# Shaping a minibinder for a helical face of a Leeia esterase

This site on an esterase from Leeia posed a mixed chemical problem. Its helices exposed a nonpolar patch of methionine, alanine, valine, leucine and tryptophan, bordered by both acidic and basic side chains. A binder had to cover the patch while accommodating charges that are costly to take out of water.

Target sequence: MLIYLHGFQSSPRSWKAVQLGQYLAGQARSDYRVPALPSRPMAAADALTQLIEAQQTPLCLIGSSLGGFYSLWLAERYGLPAILINPGIHAARDLGRFQGHNVNPYTGEHYTLNELDLAVWQAMEVPVTRPERYWLMTQEGDEVLNYREGVSKLAGARQTVEAGGDHSFVGFERFFPEILTFAEQYACLPRRG

Starting 63-residue minibinder: MRRRSGRRSPSSELLDEILELVKEIRKRASSGKGPDEIAKLLRQLERLWRRFRRFRSKRHRFS

A model of the two together, with the target as the first chain:
Amino acid sequence: MLIYLHGFQSSPRSWKAVQLGQYLAGQARSDYRVPALPSRPMAAADALTQLIEAQQTPLCLIGSSLGGFYSLWLAERYGLPAILINPGIHAARDLGRFQGHNVNPYTGEHYTLNELDLAVWQAMEVPVTRPERYWLMTQEGDEVLNYREGVSKLAGARQTVEAGGDHSFVGFERFFPEILTFAEQYACLPRRG
Amino acid sequence: MRRRSGRRSPSSELLDEILELVKEIRKRASSGKGPDEIAKLLRQLERLWRRFRRFRSKRHRFS
Repeated sequence: MLIYLHGFQSSPRSWKAVQLGQYLAGQARSDYRVPALPSRPMAAADALTQLIEAQQTPLCLIGSSLGGFYSLWLAERYGLPAILINPGIHAARDLGRFQGHNVNPYTGEHYTLNELDLAVWQAMEVPVTRPERYWLMTQEGDEVLNYREGVSKLAGARQTVEAGGDHSFVGFERFFPEILTFAEQYACLPRRG
Repeated sequence: MRRRSGRRSPSSELLDEILELVKEIRKRASSGKGPDEIAKLLRQLERLWRRFRRFRSKRHRFS
């Protein structure tokens, strides 16, 4: 099972999630899941931990931006492999400017973020203890996040670091065969900590 | 005793406790069992959130 975690103010209709799903369907793979993530981090943490703990098949996580941040947190929590695409490393710092009222542009959802939401994101910022289970994919041209933070955090992991590009990860589809190979090789049952 | 396993932050450990407690409350509520047990668990959850807020107050001093 490959689980794709989308970014902040996004949805399962993100182009990266849809394109990967189309590729996997063309490979006769039906074991692909893209959960809609709650905007507030406590609700997201609760939904994601329930989803993972309900799985009875080997898992691999893949996440972009905030979804990459969540993927790393869950991977350390449950001993899972993860593919991290332009991941957020310091979500509380990066999302601090969104305190107050917000509207998700994909869904139209109105929500409010406060200091407790930032504290939850801070608590989800964990050390990397099993870098051999991770694959960092990042582009140096990322205009939203500093790619060097991911490179440093994921030292010892497999890393794909490309010159140029942007936060969306230009040319993501190039990696679909390798993503499938990585998931098949590393997927494992979630372990309770 | 030199392994890094004791390196998890206190707020990260507290978040784990809160998540487990929320799951227990949901389980009991869905079974329709023990309103007194659920009330006890809700009081425990309130205590854990109060402790979690104290970590936020300490962090505030560095901003």

Every structure and binding effect described here was computed, not measured.

In the starting model, the binder covered the patch with L15 and L19 from helix 1 and W49 and F52 from helix 2. Its D16, E20, K23 and R26 formed salt bridges around the edge. Each variant was made from the best design so far and compared with it, and all changes were in the binder.

## M1V

M1V left computed binding about the same and was not kept. Neither methionine nor valine made steady contact with the target from the tip of the N-terminal loop.

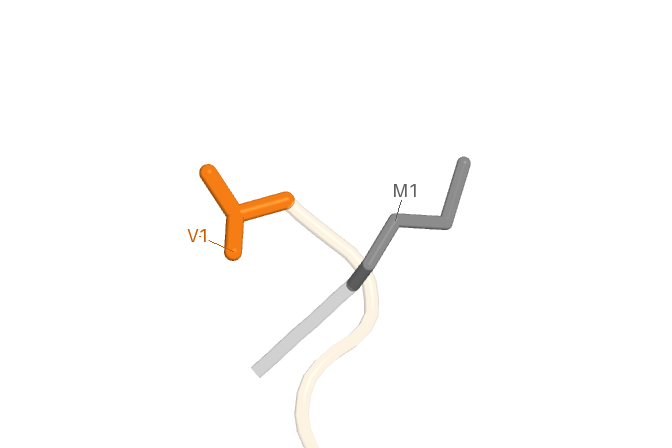
M1V is shown with the old side chain gray and the new one orange; target residues, blue in the close-ups, are too distant to appear here. Only one of the repeated predictions is pictured each time, with dashes for its possible hydrogen bonds; only those that persist from model to model count as bonds in the text.

## L19I and R26N

Computed binding went down with L19I and R26N. L19 had rested against target M42, A45, D46 and W73, while R26 had paired with target D46 and hydrogen-bonded to Q50. The variant could not be placed reliably. Isoleucine's branching near the backbone or asparagine's short, neutral side chain could have been responsible.

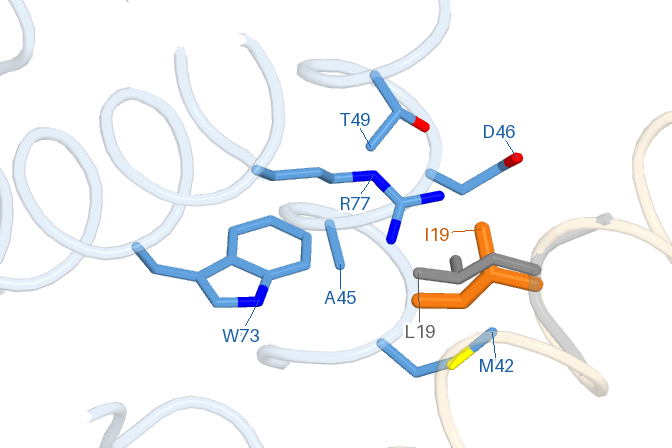
L19I is overlaid on the earlier pose near target M42, A45, D46 and W73.

## L15Y and E20R

L15Y with E20R lowered computed binding. L15 had contacted target V120 and A123, and E20 had formed salt bridges with target R77 and R192. No dependable pose emerged, but tyrosine may have fitted poorly, or arginine may have repelled those basic neighbours.

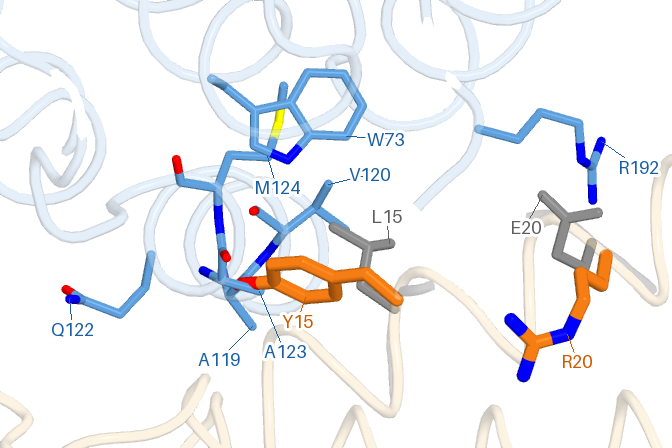
L15Y and E20R are overlaid near target W73, V120, A123 and R192.

## D16K

D16K alone sent computed binding down. The aspartate had paired with target R77, so a lysine there probably set positive against positive, although its position was too uncertain to confirm this.

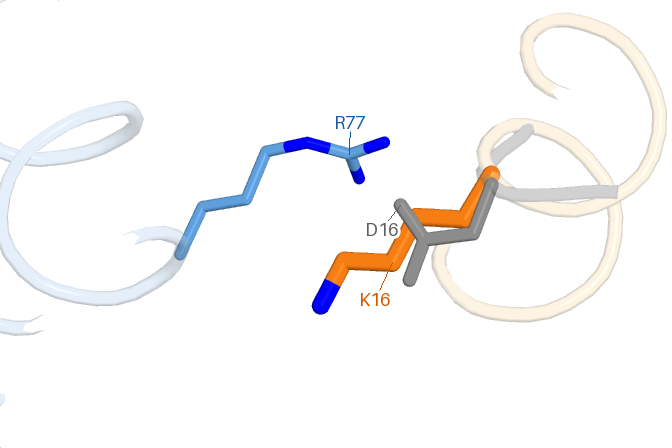
D16K is overlaid beside target R77.

## R4A and R26H

With R4A and R26H, computed binding fell, and the binder's placement became uncertain. R4, in the loop, had no stable partner. That made R26H the likelier cause, since a shorter, mostly neutral histidine would struggle to keep the salt bridge to target D46.

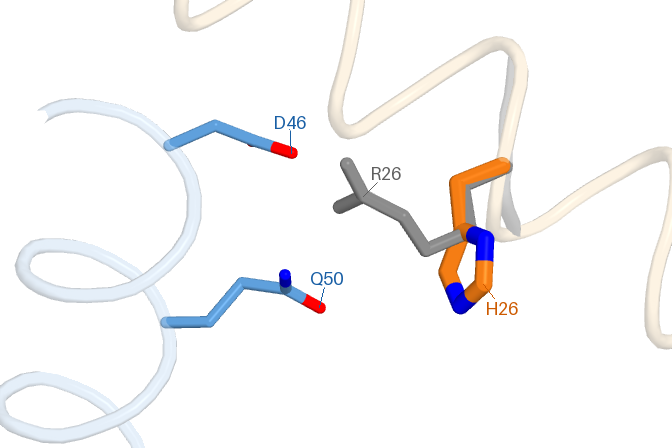
R26H is overlaid beside target D46 and Q50.

## L15Q and V22E

The pair L15Q and V22E brought computed binding down and gave no trustworthy pose. Glutamine would have offered a polar amide to target V120 and A123 in place of leucine's hydrocarbon. V22 had only grazed target M42 and D46, but a glutamate there may have been repelled by that aspartate.

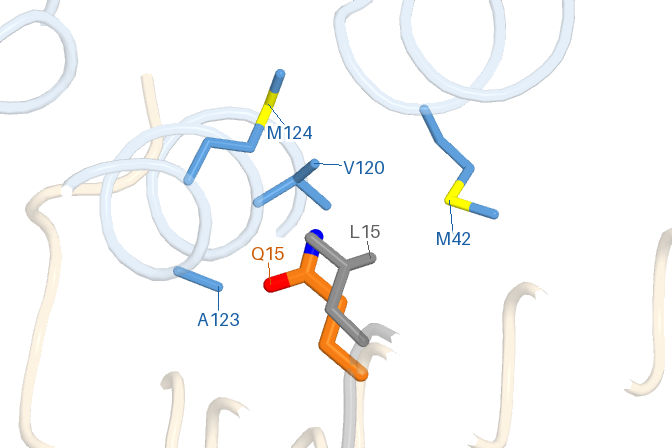
L15Q is overlaid among target M42, V120, A123 and M124.

## V22I and R26A

Computed binding dropped when V22I accompanied R26A. The new contacts were unresolved, but alanine could not have reproduced arginine's polar bonds to target D46 and Q50. Any benefit from a larger side chain at binder position 22 was evidently insufficient.

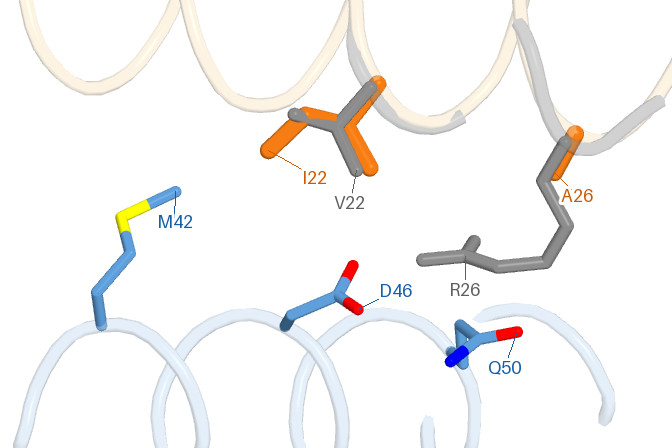
R26A and V22I are overlaid near target M42, D46 and Q50.

## R26Q and F52I

R26Q plus F52I took computed binding down, leaving no clear arrangement. Glutamine removed the charge facing target D46, and isoleucine replaced a broad ring that had covered target A119, V120 and A123. Either loss could have mattered.

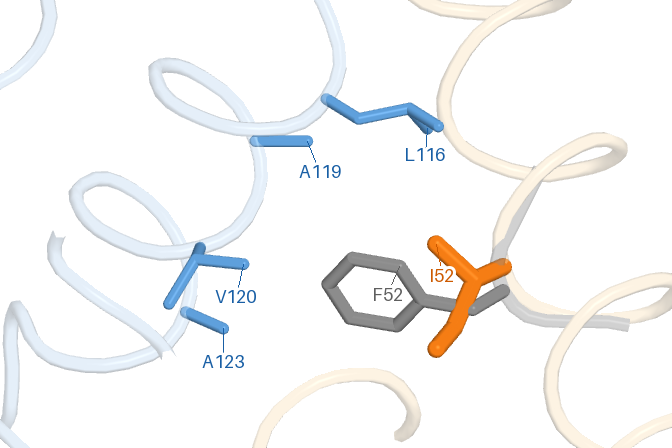
F52I is overlaid against target L116, A119, V120 and A123.

## L15V and E20D

Under L15V and E20D, computed binding declined. Both changes shortened a helix 1 side chain while preserving its character. Valine may have fallen short of target V120 and A123, or aspartate may have altered the pairing with target R77 and R192. The uncertain model could not distinguish these possibilities.

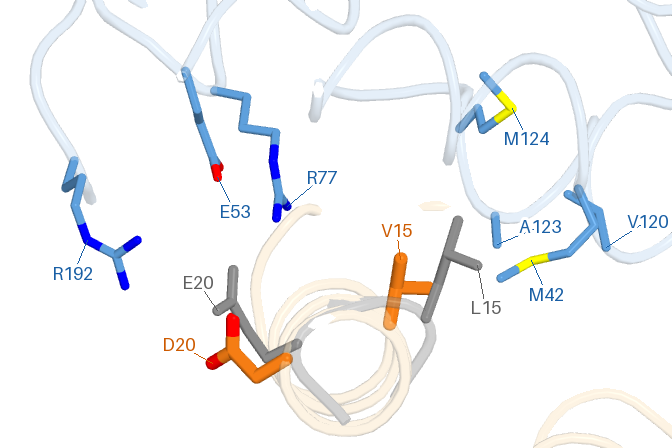
L15V and E20D are overlaid near target R77, V120, A123 and R192.

## D16G and E20R

Combining D16G with E20R reduced computed binding. The acids that had faced target R77 were gone, and no reliable pose remained. Arginine may have added repulsion, and glycine may have loosened helix 1. The starting sequence remained the best design so far.

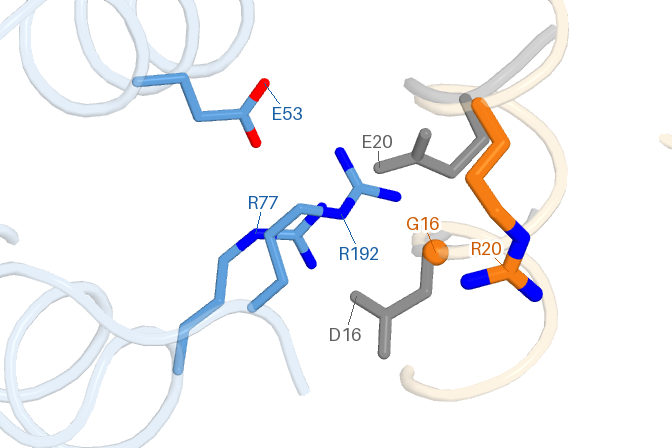
E20R and D16G are overlaid near target E53, R77 and R192.

## R8W

Computed binding went up with R8W, and the change was carried forward. The loop arginine had lacked a steady partner, whereas tryptophan settled against target E76, R77, V126 and P127. Its large, flat ring probably extended the interface by covering both nonpolar residues and the carbon stems of charged ones.

Nearby, binder D16 gained a salt bridge to target R192 and binder R7 reached target T129, although binder R4 also approached the like charge of R192.

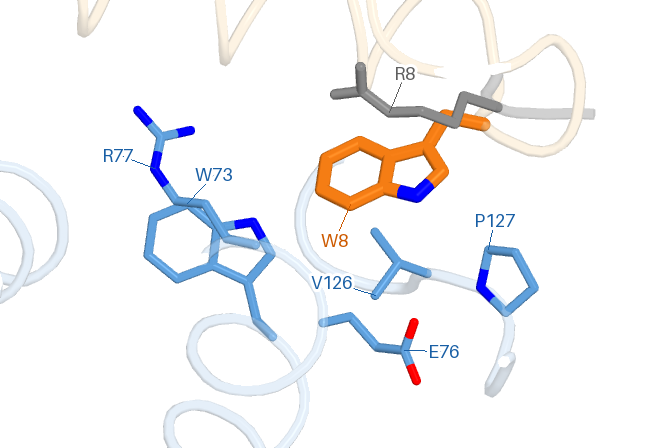
R8W is shown with target W73, E76, R77, V126 and P127.

## R53F and R59E

Added to the W8 design, R53F and R59E pushed computed binding down and were dropped. R53 on helix 2 had leaned on target L116, while R59 in the C-terminal loop had no lasting contact. With the new pose uncertain, the contacts did not explain the decline.

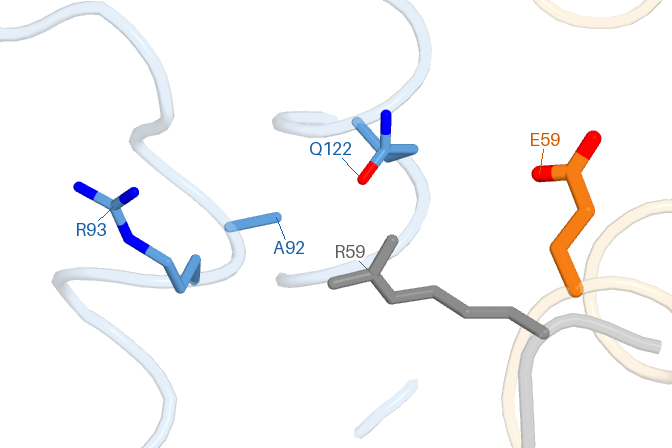
R59E is shown with target A92, R93 and Q122.

## S12V and R56T

Computed binding fell sharply with S12V and R56T, so neither was kept. S12 on helix 1 had hydrogen-bonded to the backbone of target A123, and R56 on helix 2 had lain along target E115 and A119. Valine has no hydroxyl and threonine has little reach, so each helix may have lost a hold, though no dependable structure showed it.

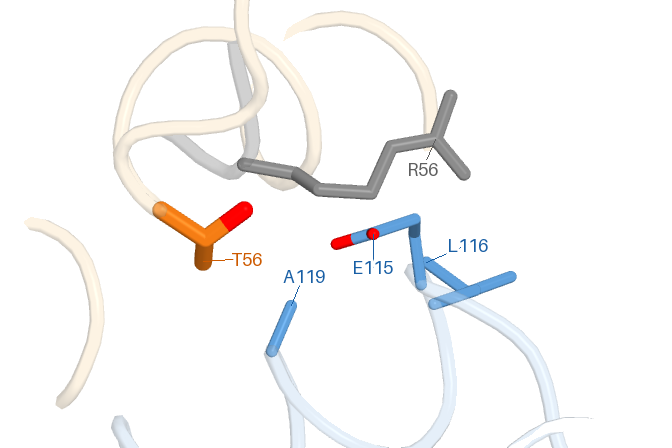
R56T is shown with target E115, L116 and A119.

## D16I and H60K

D16I with H60K sent computed binding up by a large margin, and both joined the best design so far. D16 had formed salt bridges with target R77 and R192. Isoleucine gave those up and lay against R77 instead. Binder position 60, in the loop, had no steady contact before or after, which suggested D16I as the main contributor without isolating it.

Arginine offers a hydrocarbon stem as well as a charge, and covering it may have been worth more than an ion pair that had to shed water. This reading also fitted D16K and D16G, since lysine brought a like charge and glycine had no side chain to pack. The loop shifted too: binder R4 moved away from target R192, while binder R7 and W8 lost target T129 and P127, respectively.

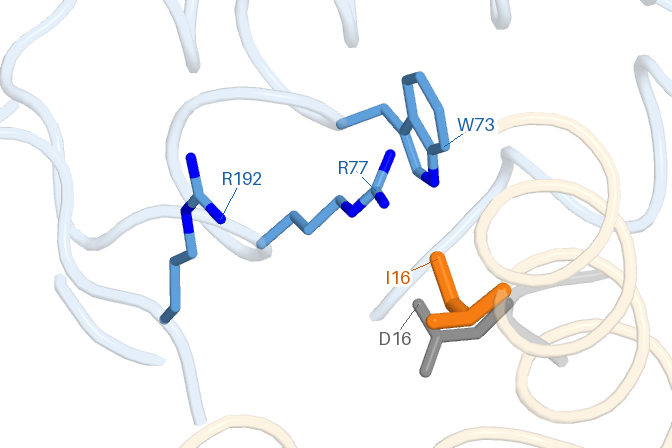
D16I is shown with target W73, R77 and R192.

## R3K

Computed binding held about level with R3K, which was not retained. The loop arginine had touched target G193, and lysine had no regular partner, so that contact seemed to contribute little.

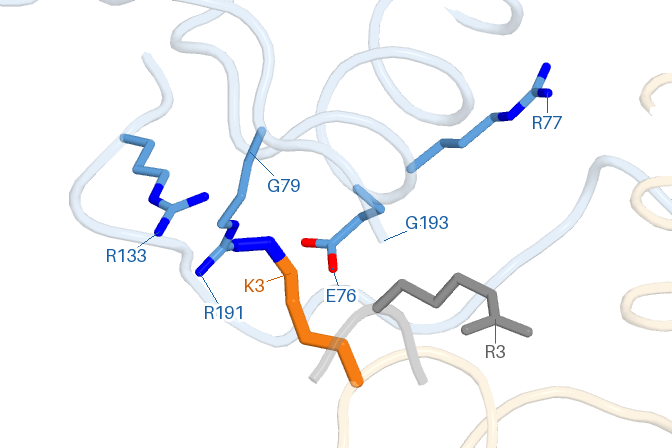
R3K is shown with target residues including E76, R77, R191 and G193.

## E20D and A29E

E20D and A29E raised computed binding, and both were kept. E20 had paired with target R77 but sat near the like charge of target E53. The shorter aspartate bridged to R77 and R192 and no longer crowded E53. An unfavourable approach between binder R2 and target R191 also disappeared. E29 on helix 1 made no steady contact, though an indirect contribution remained possible.

E20D had earlier appeared in a variant that fared worse. L15V may have caused that loss, or aspartate may have suited position 20 only once the binder's neighbouring D16 was gone.

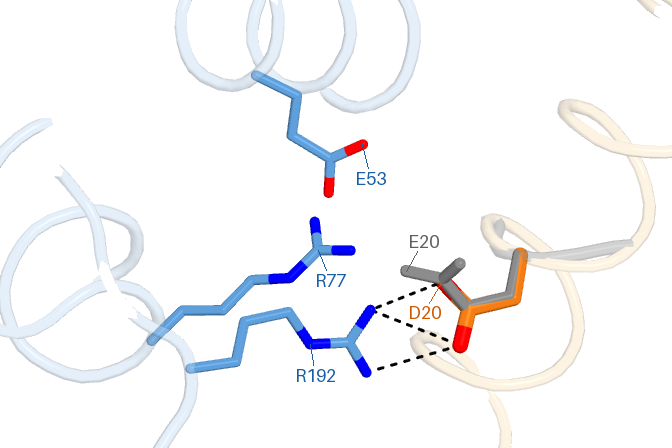
E20D is shown with target E53, R77 and R192.

## V22K

V22K left computed binding essentially unchanged and was not adopted. Where valine had only brushed target M42 and D46, lysine pressed against both and formed a salt bridge with D46. Binder L15 also reached M42. The added contacts did not explain the flat result, though the cost of desolvating and ordering lysine may have offset them.

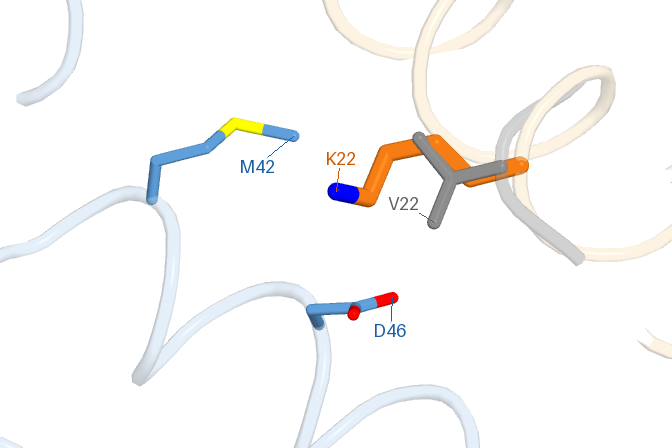
V22K is shown with target M42 and D46.

## The final design: R8W, D16I, E20D, A29E and H60K

The best design overall was: MRRRSGRWSPSSELLIEILDLVKEIRKRESSGKGPDEIAKLLRQLERLWRRFRRFRSKRKRFS

Its computed binding was far above that of the starting design, and its interface was predicted with confidence.

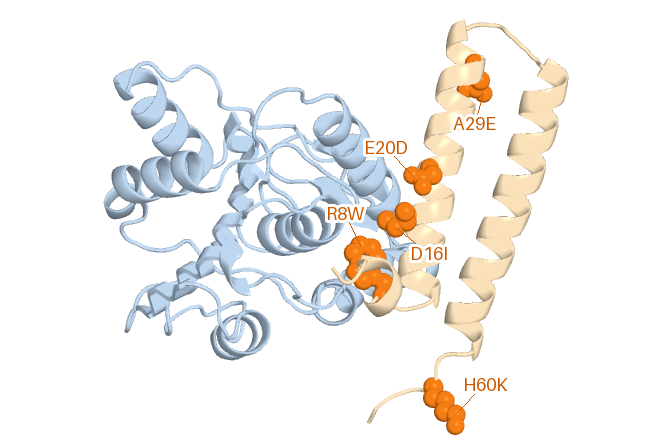
The final complex shows the target in pale blue and the binder in pale orange, with changed side chains as orange spheres.

## What this target wanted from a binder

The predictions favored a broad nonpolar surface. Binder L15 lay on target V120 and A123, binder L19 on target M42, A45 and W73, and the binder's aromatic W49 and F52 spanned target M42 and the helix face from L116 to A123. Around target R77, they favored a large ring at binder position 8, a nonpolar side chain at 16, which also touched target W73 in the final model, and a short acid at 20.

At the edges, the preferred design kept the S12 hydroxyl on the backbone of target A123, K23 paired with target E53, R26 paired with target D46, and R56 along target E115 and A119.

The predictions disfavored variants that put positive charge at binder position 16 or 20, replaced L15 or R26, or combined S12V with R56T. Most of this evidence came from paired changes, so the firmest single-residue lessons were to place tryptophan at 8 and avoid lysine at 16.